# Fitting a nanobody to a β-sheet edge of CheD

The surface covered by this nanobody is an exposed β-sheet edge, with its neighboring loops, on the probable chemoreceptor glutamine deamidase CheD of *Stenotrophomonas maltophilia*. Such an edge offers backbone hydrogen bonds to an incoming strand, here among hydrophobic and charged side chains. All structures and binding effects below were computed, not measured, and may be mistaken.

Target sequence: MNASLRTDDVMRYQDARFKTIAAKLLPTQYLVVDDTTALTTTLGSCVAACLRDPVLKIGGMNHFLLPEGNAGDGAPARYGSYAMELLINDMLKRGAHRKRIEAKVFGGANVLKGFTSNPVGTRNAEFVRQYLQAEHIPIIAEDLCGIHPRKIWFFADTGRVVVQRLPHAHEAEVAATESAVRARLSKAPVTGGVELFE

Starting nanobody: QLQLVESGGGLVQAGGSMRLSCAASGFGSIRSMGWHRQAPGKQRELVAKIENGKIYYDDSVKGRFTISRDNTKNTVYLQMNSLKVEDTAVYYCAAEFRLPFANLDYWGQGTQVTVSS

Computed backbone of the complex, before any changes:
């Protein structure tokens, strides 16, 4: 699986809302921190897994979606598993204890149509839930599916997550960005480390 | 989907009044509900909240703003009287949960309040 999953190039800024440095994760990015940095991202149909060792206060977050699959192909599930493995392995490398890791999961909204279809968001949410269950990582909070995008901030030092409904003016932009990312991931076998331009 | 829905914002003349509403849906037990605001170029600040029957107001709004809650509808209101130009901001509804793993807060998308002189 050629994945564009990255932890470098994460944008950091001073967030006036929380009086802390925030690291903004774009689709396909992940980051692990052990300080007061807020990990933040905007989720339409994409999902974020917020993982934490509550004893060591090491936490990480990813932002991913499943690419489109070919008939009889397990490539979407392999991509999603790889996204989760990268995050978990980075936490373990930093000293997190596997048996203490707990999860909070967000996203998977039906942002393109907002109504009756069974969309990509539902599949992304189902994948992350099933993956964590199979890996015996407890999900201690979740806010998945629905029809409205979310912006979230995750704080590794406290385990706090703030969820904010995205202003209506930005909903179309989120959906368009995610559609473009999904199309790119679905078409290209990645050679030479494809990086998202966002 | 868990969500907070604000309503009631808009344009008002200084000295006027406005009432904001926030309805919480999809929520179980809510520890507190309240209002924050953020003016352009400023940090977001708590305006008023109700937590377990206790009410907090920022000093800048005491005597002019009243927060109330309808527990049967999980709805909080902010009555704003004697509005001043410096009250101009985006107002955000916020809710905190009391759960065993609780450290999960929700904020609405915000509603613009503009006070003209």
């Amino acid at each position: 699986m050629n994945a564009s999953l990255r932890t470098d190039d994460v944008m950091r800024y001073q967030d006036a809302r929380f009086k802390t440095i925030a690291a903004k994760l774009l689709p396909t990015q992940y980051l692990v921190v052990d300080d007061t940095t807020a990990l933040t991202t905007t989720l339409g149909s994409c999902v974020a897994a917020c993982l934490r060792d509550p004893v060591l206060k090491i936490g990480g977050m990813n932002h991913f979606l499943l690419p489109e699959g070919n008939a009889g192909d397990g490539a979407p599930a392999r991509y999603g598993s790889y996204a989760m493995e990268l995050l978990i392995n980075d936490m373990l490398k930093r000293g997190a204890h596997r048996k203490r890791i707990e999860a909070k999961v967000f996203g998977g909204a039906n942002v393109l149509k907002g109504f009756t279809s069974n969309p990509v968001g539902t599949r992304n949410a189902e994948f992350v839930r099933q993956y964590l269950q199979a890996e015996h990582i407890p999900i201690i909070a979740e806010d998945l599916c629905g029809i409205h995008p979310r912006k979230i901030w995750f704080f590794a030092d406290t385990g706090r997550v703030v969820v904010q409904r995205l202003p209506h003016a930005h909903e179309a932009e989120v959906a368009a960005t995610e559609s473009a990312v999904r199309a790119r991931l679905s078409k290209a076998p990645v050679t030479g480390g494809v990086e998202l331009f966002e | 989907q868990l969500q907070l829905v604000e309503s009631g914002g808009g344009l008002v003349q200084a000295g006027g009044s406005m009432r904001l509403s926030c309805a919480a849906s999809g929520f179980g037990s809510i520890r507190s509900m309240g209002w924050h605001r953020q003016a352009p170029g400023k940090q977001r600040e708590l305006v008023a909240k109700i937590e377990n029957g206790k009410i907090y107001y920022d000093d800048s709004v005491k005597g002019r703003f009243t927060i109330s809650r309808d527990n049967t509808k999980n709805t909080v209101y902010l009555q704003m009287n004697s509005l001043k130009v410096e009250d101009t901001a985006v107002y955000y509804c916020a809710a905190e949960f009391r759960l065993p793993f609780a450290n999960l807060d929700y904020w609405g998308q915000g509603t613009q309040v503009t006070v003209s002189s």

Numbering is sequential along each chain and follows no antibody scheme. Target residues are labeled CheD, and all others belong to the nanobody. In the starting model, the end of the CDR3 loop and the adjoining framework, N103 to W107, ran alongside CheD V161 to R165.

## Candidate 1: R31Y/F101N/D105L

R31Y/F101N/D105L was predicted to diminish binding greatly. In the starting design, R31 in CDR1 had no stable target contact, while in CDR3 F101 rested on CheD I140 and D105 formed a salt bridge with CheD R160. The variant could not be placed reliably, and the loss could not be assigned to any one substitution. The starting design remained the current lead.

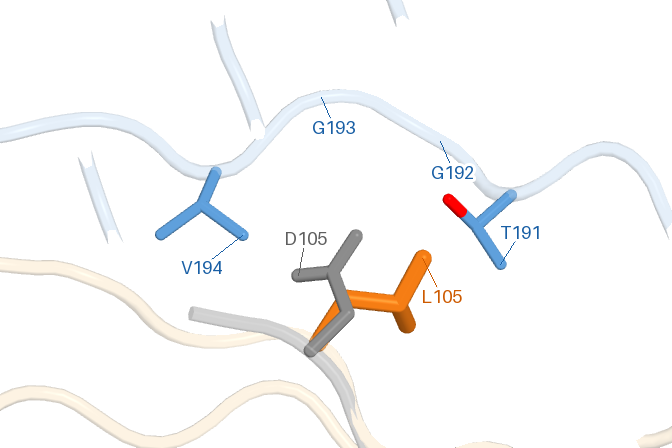
D105L near CheD T191 to V194, with the old binder overlaid on the new pose, the old side chain in gray, the new in orange and target residues in blue. Here and below, any dashes link polar atoms that lie close in one sampled model; some don't hold up in repeat predictions, and the text doesn't count them.

## Candidate 2: F101R/D105E

F101R/D105E gave a large predicted gain and became the current lead. R101 still lay against CheD I140 and added a salt bridge to CheD E102, a pairing suited to arginine's aliphatic stem and charged tip. E105 kept the bridge to CheD R160 and the backbone hydrogen bonds with CheD V161 and V163, but lost contact with CheD V162. The new charge pair may have helped, although neither substitution was tested alone.

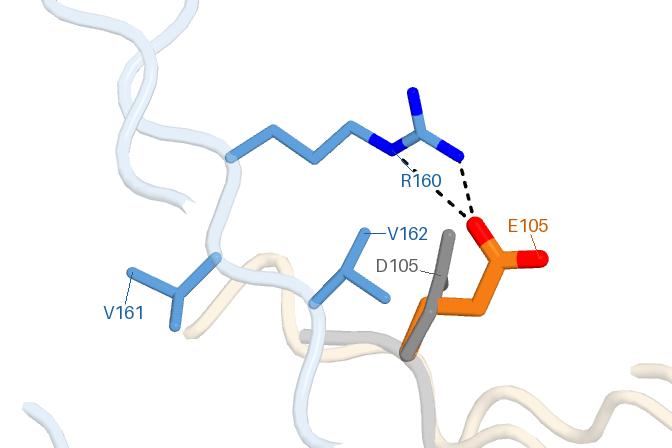
D105E beside CheD R160, V161 and V162.

## Candidate 3: L99D/R101N/E105L

The CDR3 combination L99D/R101N/E105L was strongly disfavored by the calculation. L99 had no regular partner on the target, whereas R101 and E105 had paired with CheD E102 and R160. Their neutral replacements could not form salt bridges, but without a dependable model of the complex the cause remained unresolved.

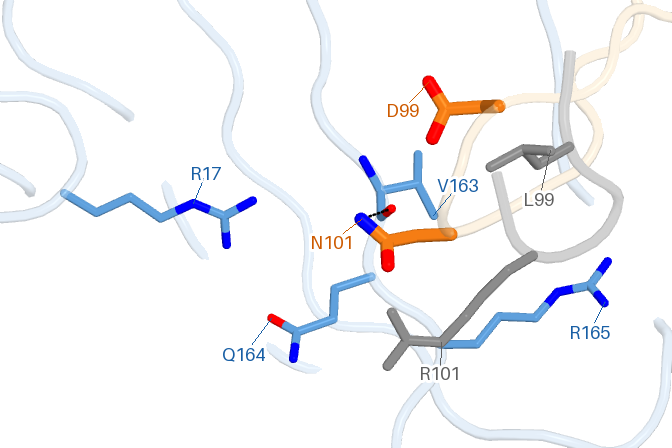
R101N and L99D with CheD R17 and V163 to R165, the old binder overlaid on the new pose.

## Candidate 4: E105L

E105L alone underperformed the current lead by a wide margin in silico. Leucine removed the carboxylate facing CheD R160, and no convincing binding arrangement emerged. In this sequence background, the acidic side chain apparently helped hold CDR3 against the sheet edge.

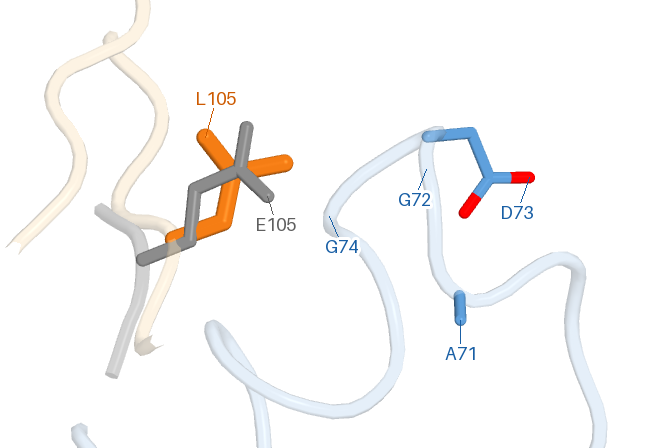
E105L near CheD A71 to G74, with the old binder superposed on the new pose.

## Candidate 5: R31Y/E105L

R31Y/E105L produced a large predicted loss. The partner of CheD R160 was again removed, and the nanobody's placement was uncertain. E105L had been enough to cause such a loss, and a tyrosine at position 31, where arginine had made no lasting contact, did not compensate.

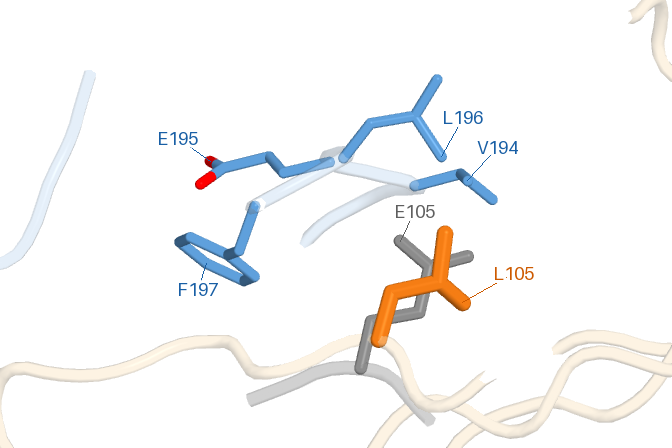
E105L near CheD V194 to F197, with the old binder overlaid on the new pose.

## Candidate 6: A102L

A102L, in CDR3, was predicted to diminish binding sharply. The backbone of A102 had formed a hydrogen bond with CheD K104, and the leucine variant yielded no trustworthy pose. Where the main chain approaches the target this closely, there may be room for a methyl group but not for a bulky, branched side chain.

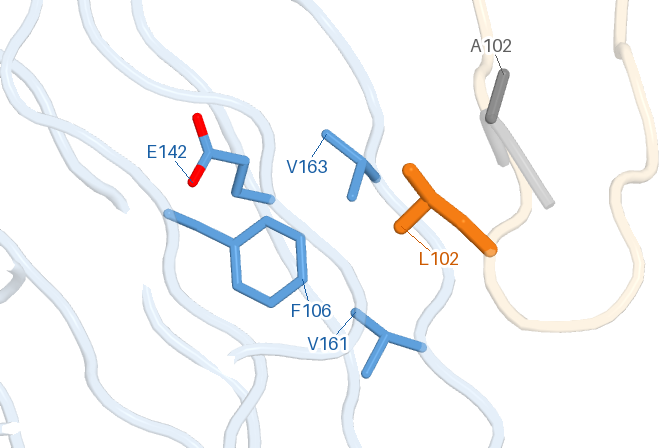
A102L with CheD F106, E142, V161 and V163, the old binder superposed on the new pose.

## Candidate 7: Y56K

Y56K left predicted binding essentially unchanged and was not carried forward. Neither tyrosine nor lysine at this CDR2 position engaged the target consistently, which probably explains the tolerance. Framework contacts from Q1 to CheD G146 and from W107 to CheD R17 and F18 disappeared at no evident cost.

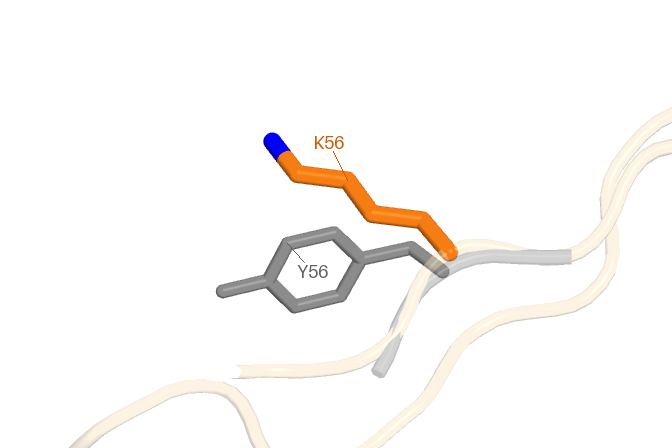
Y56K, with no target residue near enough to be drawn.

## Candidate 8: Y106F

The calculation strongly disfavored Y106F. At the end of CDR3, Y106 had lain against CheD D143 and V163 and formed a hydrogen bond with that aspartate. Phenylalanine retains the ring and lacks only the hydroxyl, yet the variant had no well-defined pose. This suggests that the bond from hydroxyl to carboxylate was an important anchor.

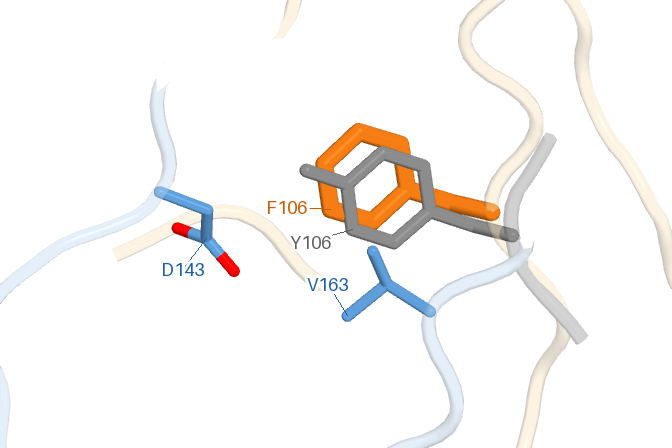
Y106F beside CheD D143 and V163.

## Candidate 9: L99D/E105L

L99D/E105L roughly matched the current lead in silico and was not adopted. L105 gave up the salt bridge but kept the backbone bonds with CheD V161 and V163 and settled against CheD V162. Meanwhile, the nanobody's E96 took over the pairing with CheD R160, although the like-charged R31 also drew near.

The only difference from candidate 4 was L99D, so this substitution offset the predicted cost of E105L. Because D99 had no persistent target contact, it presumably acted indirectly, perhaps through the shape or charge of the loop.

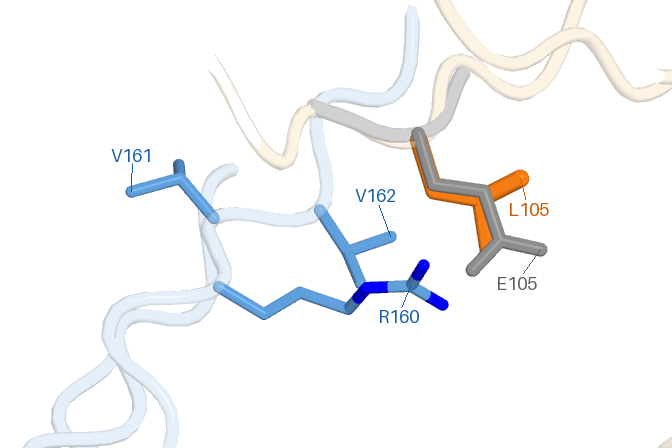
E105L beside CheD R160, V161 and V162.

## Candidate 10: R98N/N103Q

R98N/N103Q, both in CDR3, probably underperformed in silico, and candidate 2 remained the current lead. Position 98 made no stable contact before or after. Like asparagine, Q103 formed hydrogen bonds to the backbone of CheD T158 and V161 and touched CheD G159, but it no longer leaned on CheD R160. The longer amide may have fitted less snugly, though an indirect effect of R98N could not be excluded.

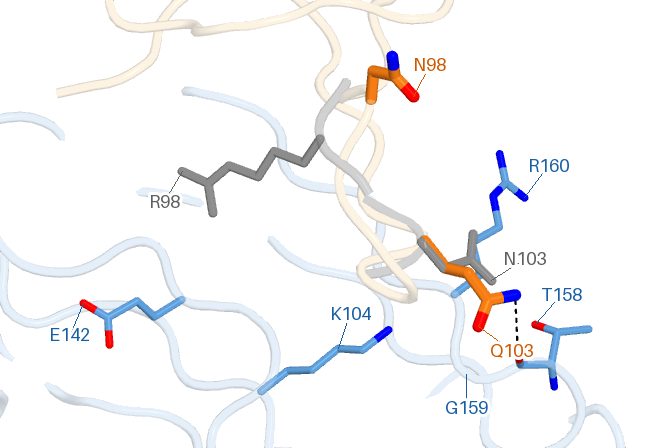
N103Q and R98N with CheD K104, E142 and T158 to R160.

## Candidate 11: N103W/L104V/E105Y

N103W/L104V/E105Y brought a large predicted loss, with no reliable placement on the target. These substitutions altered the core of the pairing strand. Tryptophan replaced the small amide that reached CheD T158, valine shortened the side chain covering CheD F106 and V161, and tyrosine removed the charge opposite CheD R160. Any of them could have contributed.

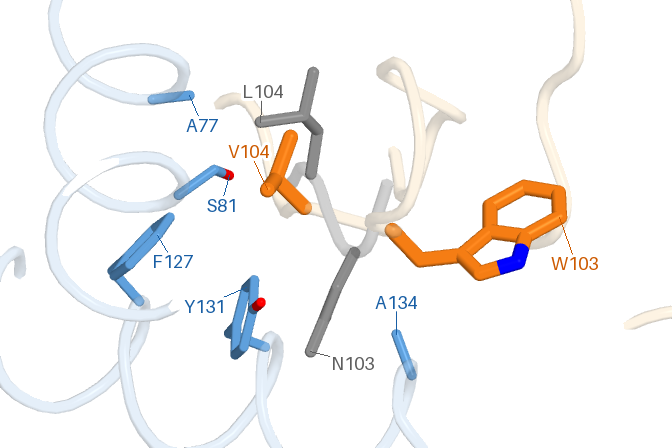
N103W and L104V with CheD A77, S81, F127, Y131 and A134, the old binder overlaid on the new pose.

## Candidate 12: L99S

L99S was predicted to boost binding and joined R101 and E105 in the current lead. Neither leucine nor serine held a contact with the target, so the interface did not explain the gain. Together with the effect of aspartate in candidate 9, the result hinted that a small polar residue suited this part of CDR3.

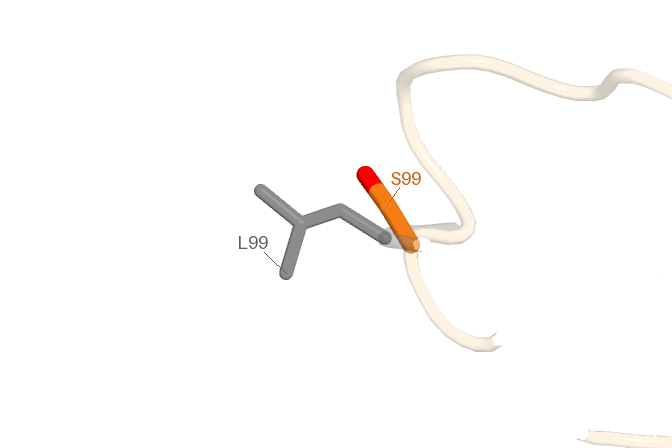
L99S, with no target residue close enough to appear.

## Candidate 13: F97P/R101N/E105L

F97P/R101N/E105L outperformed the current lead in silico, and all three substitutions were carried forward. Position 97 in CDR3 had no stable target contact in either form. N101 lost the salt bridge to CheD E102 and only grazed CheD K104 and I140. L105 preserved the backbone pairing and lay against CheD R160 and V162, while E96 again supplied the salt bridge to that arginine despite the nearby R31.

Candidate 3 had also contained N101 and L105, differing only at positions 97 and 99, so its large predicted loss depended on loop context. Proline restricts the backbone and may, with S99, have favored a conformation that presented E96 to the target.

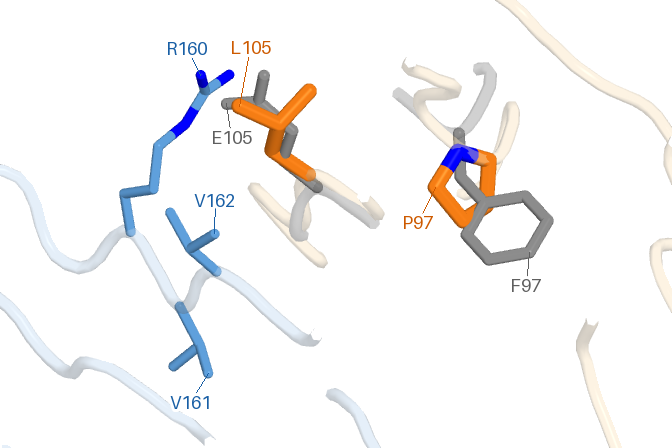
E105L and F97P with CheD R160, V161 and V162.

## Candidate 14: P97A/S99L/N103G

P97A/S99L/N103G was heavily disfavored by the calculation. G103 retained the main-chain bond with CheD V161 but lost asparagine's hydrogen bonds to CheD T158 and R160, along with its packing against the arginine. New contacts from N101 to CheD A141 and E142 did not make up the difference. Positions 97 and 99 still made no lasting contact, but removing proline and adding glycine may have loosened the loop, and S99L reversed an earlier predicted gain.

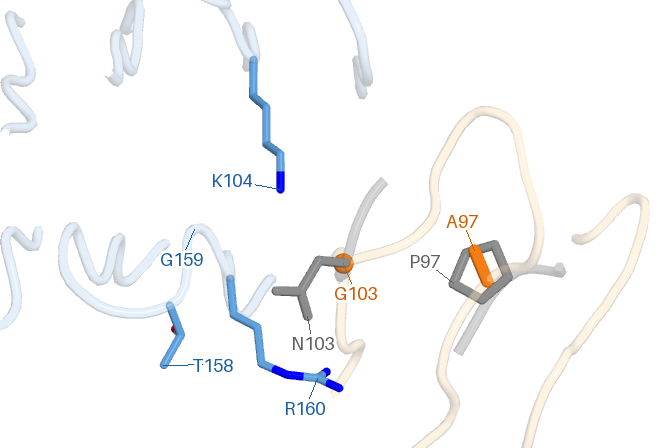
N103G and P97A with CheD K104 and T158 to R160.

## Candidate 15: N101G/A102D/N103P

N101G/A102D/N103P was predicted to diminish binding severely and was not retained. N101 had contributed little contact, but A102 had bonded to CheD K104, and N103 to CheD T158, R160 and V161. Proline lacks both the side-chain amide and the backbone NH used in strand pairing, while aspartate added bulk and charge at position 102. With no credible pose, these explanations remained conjecture.

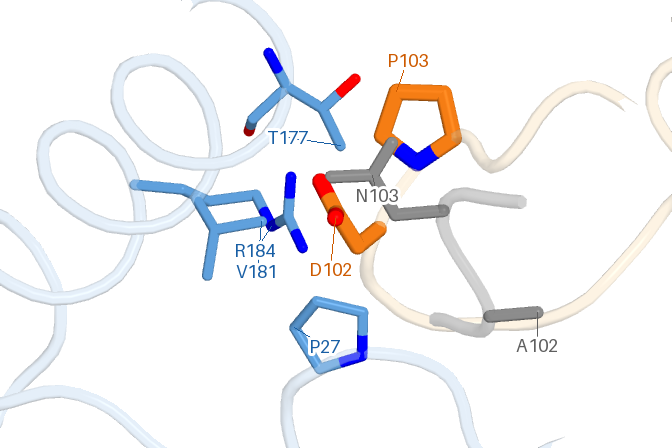
A102D and N103P with CheD P27, T177, V181 and R184, the old binder superposed on the new pose.

## The final design

Candidate 13 ranked best overall. It differed from the starting nanobody by F97P/L99S/F101N/D105L, showed a large predicted gain over it, and had a confidently modeled interface.

Final sequence: QLQLVESGGGLVQAGGSMRLSCAASGFGSIRSMGWHRQAPGKQRELVAKIENGKIYYDDSVKGRFTISRDNTKNTVYLQMNSLKVEDTAVYYCAAEPRSPNANLLYWGQGTQVTVSS

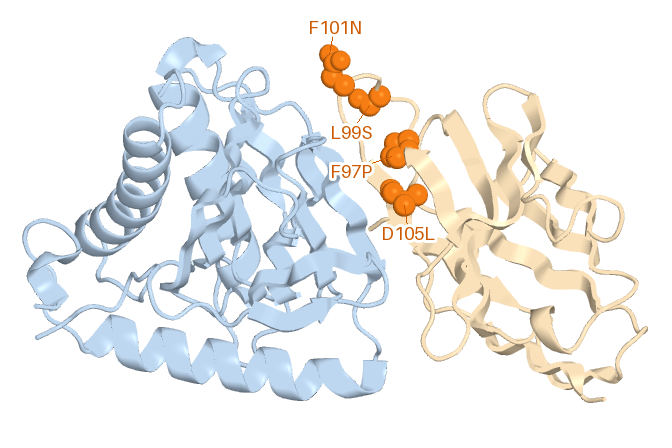
The final complex, with CheD in pale blue, the nanobody in pale orange and the side chains that differ from the start as orange spheres.

## What CheD wants from a binder

The predictions favor a strand at nanobody positions 103 to 107 whose backbone pairs with CheD V161 and V163. Around it, they favor a small alanine at 102, asparagine at 103 to reach CheD T158 and R160, and tyrosine at 106 to bond with CheD D143. Hydrophobic contact comes from L104 on CheD F106, A141 and V161, and from W107 on CheD F18 and V162, though neither position was varied alone.

Every favored design also gave CheD R160 an acidic partner, either E105 or, with leucine at 105, E96. The best combination placed L105 and N101 in a loop containing proline at 97 and serine at 99, so positions away from the target deserve attention too. The predictions argue against bulk at 102, loss of the hydroxyl at 106, replacement of N103 (tested only alongside other substitutions), and removal of the acid at 105 unless the loop can present another.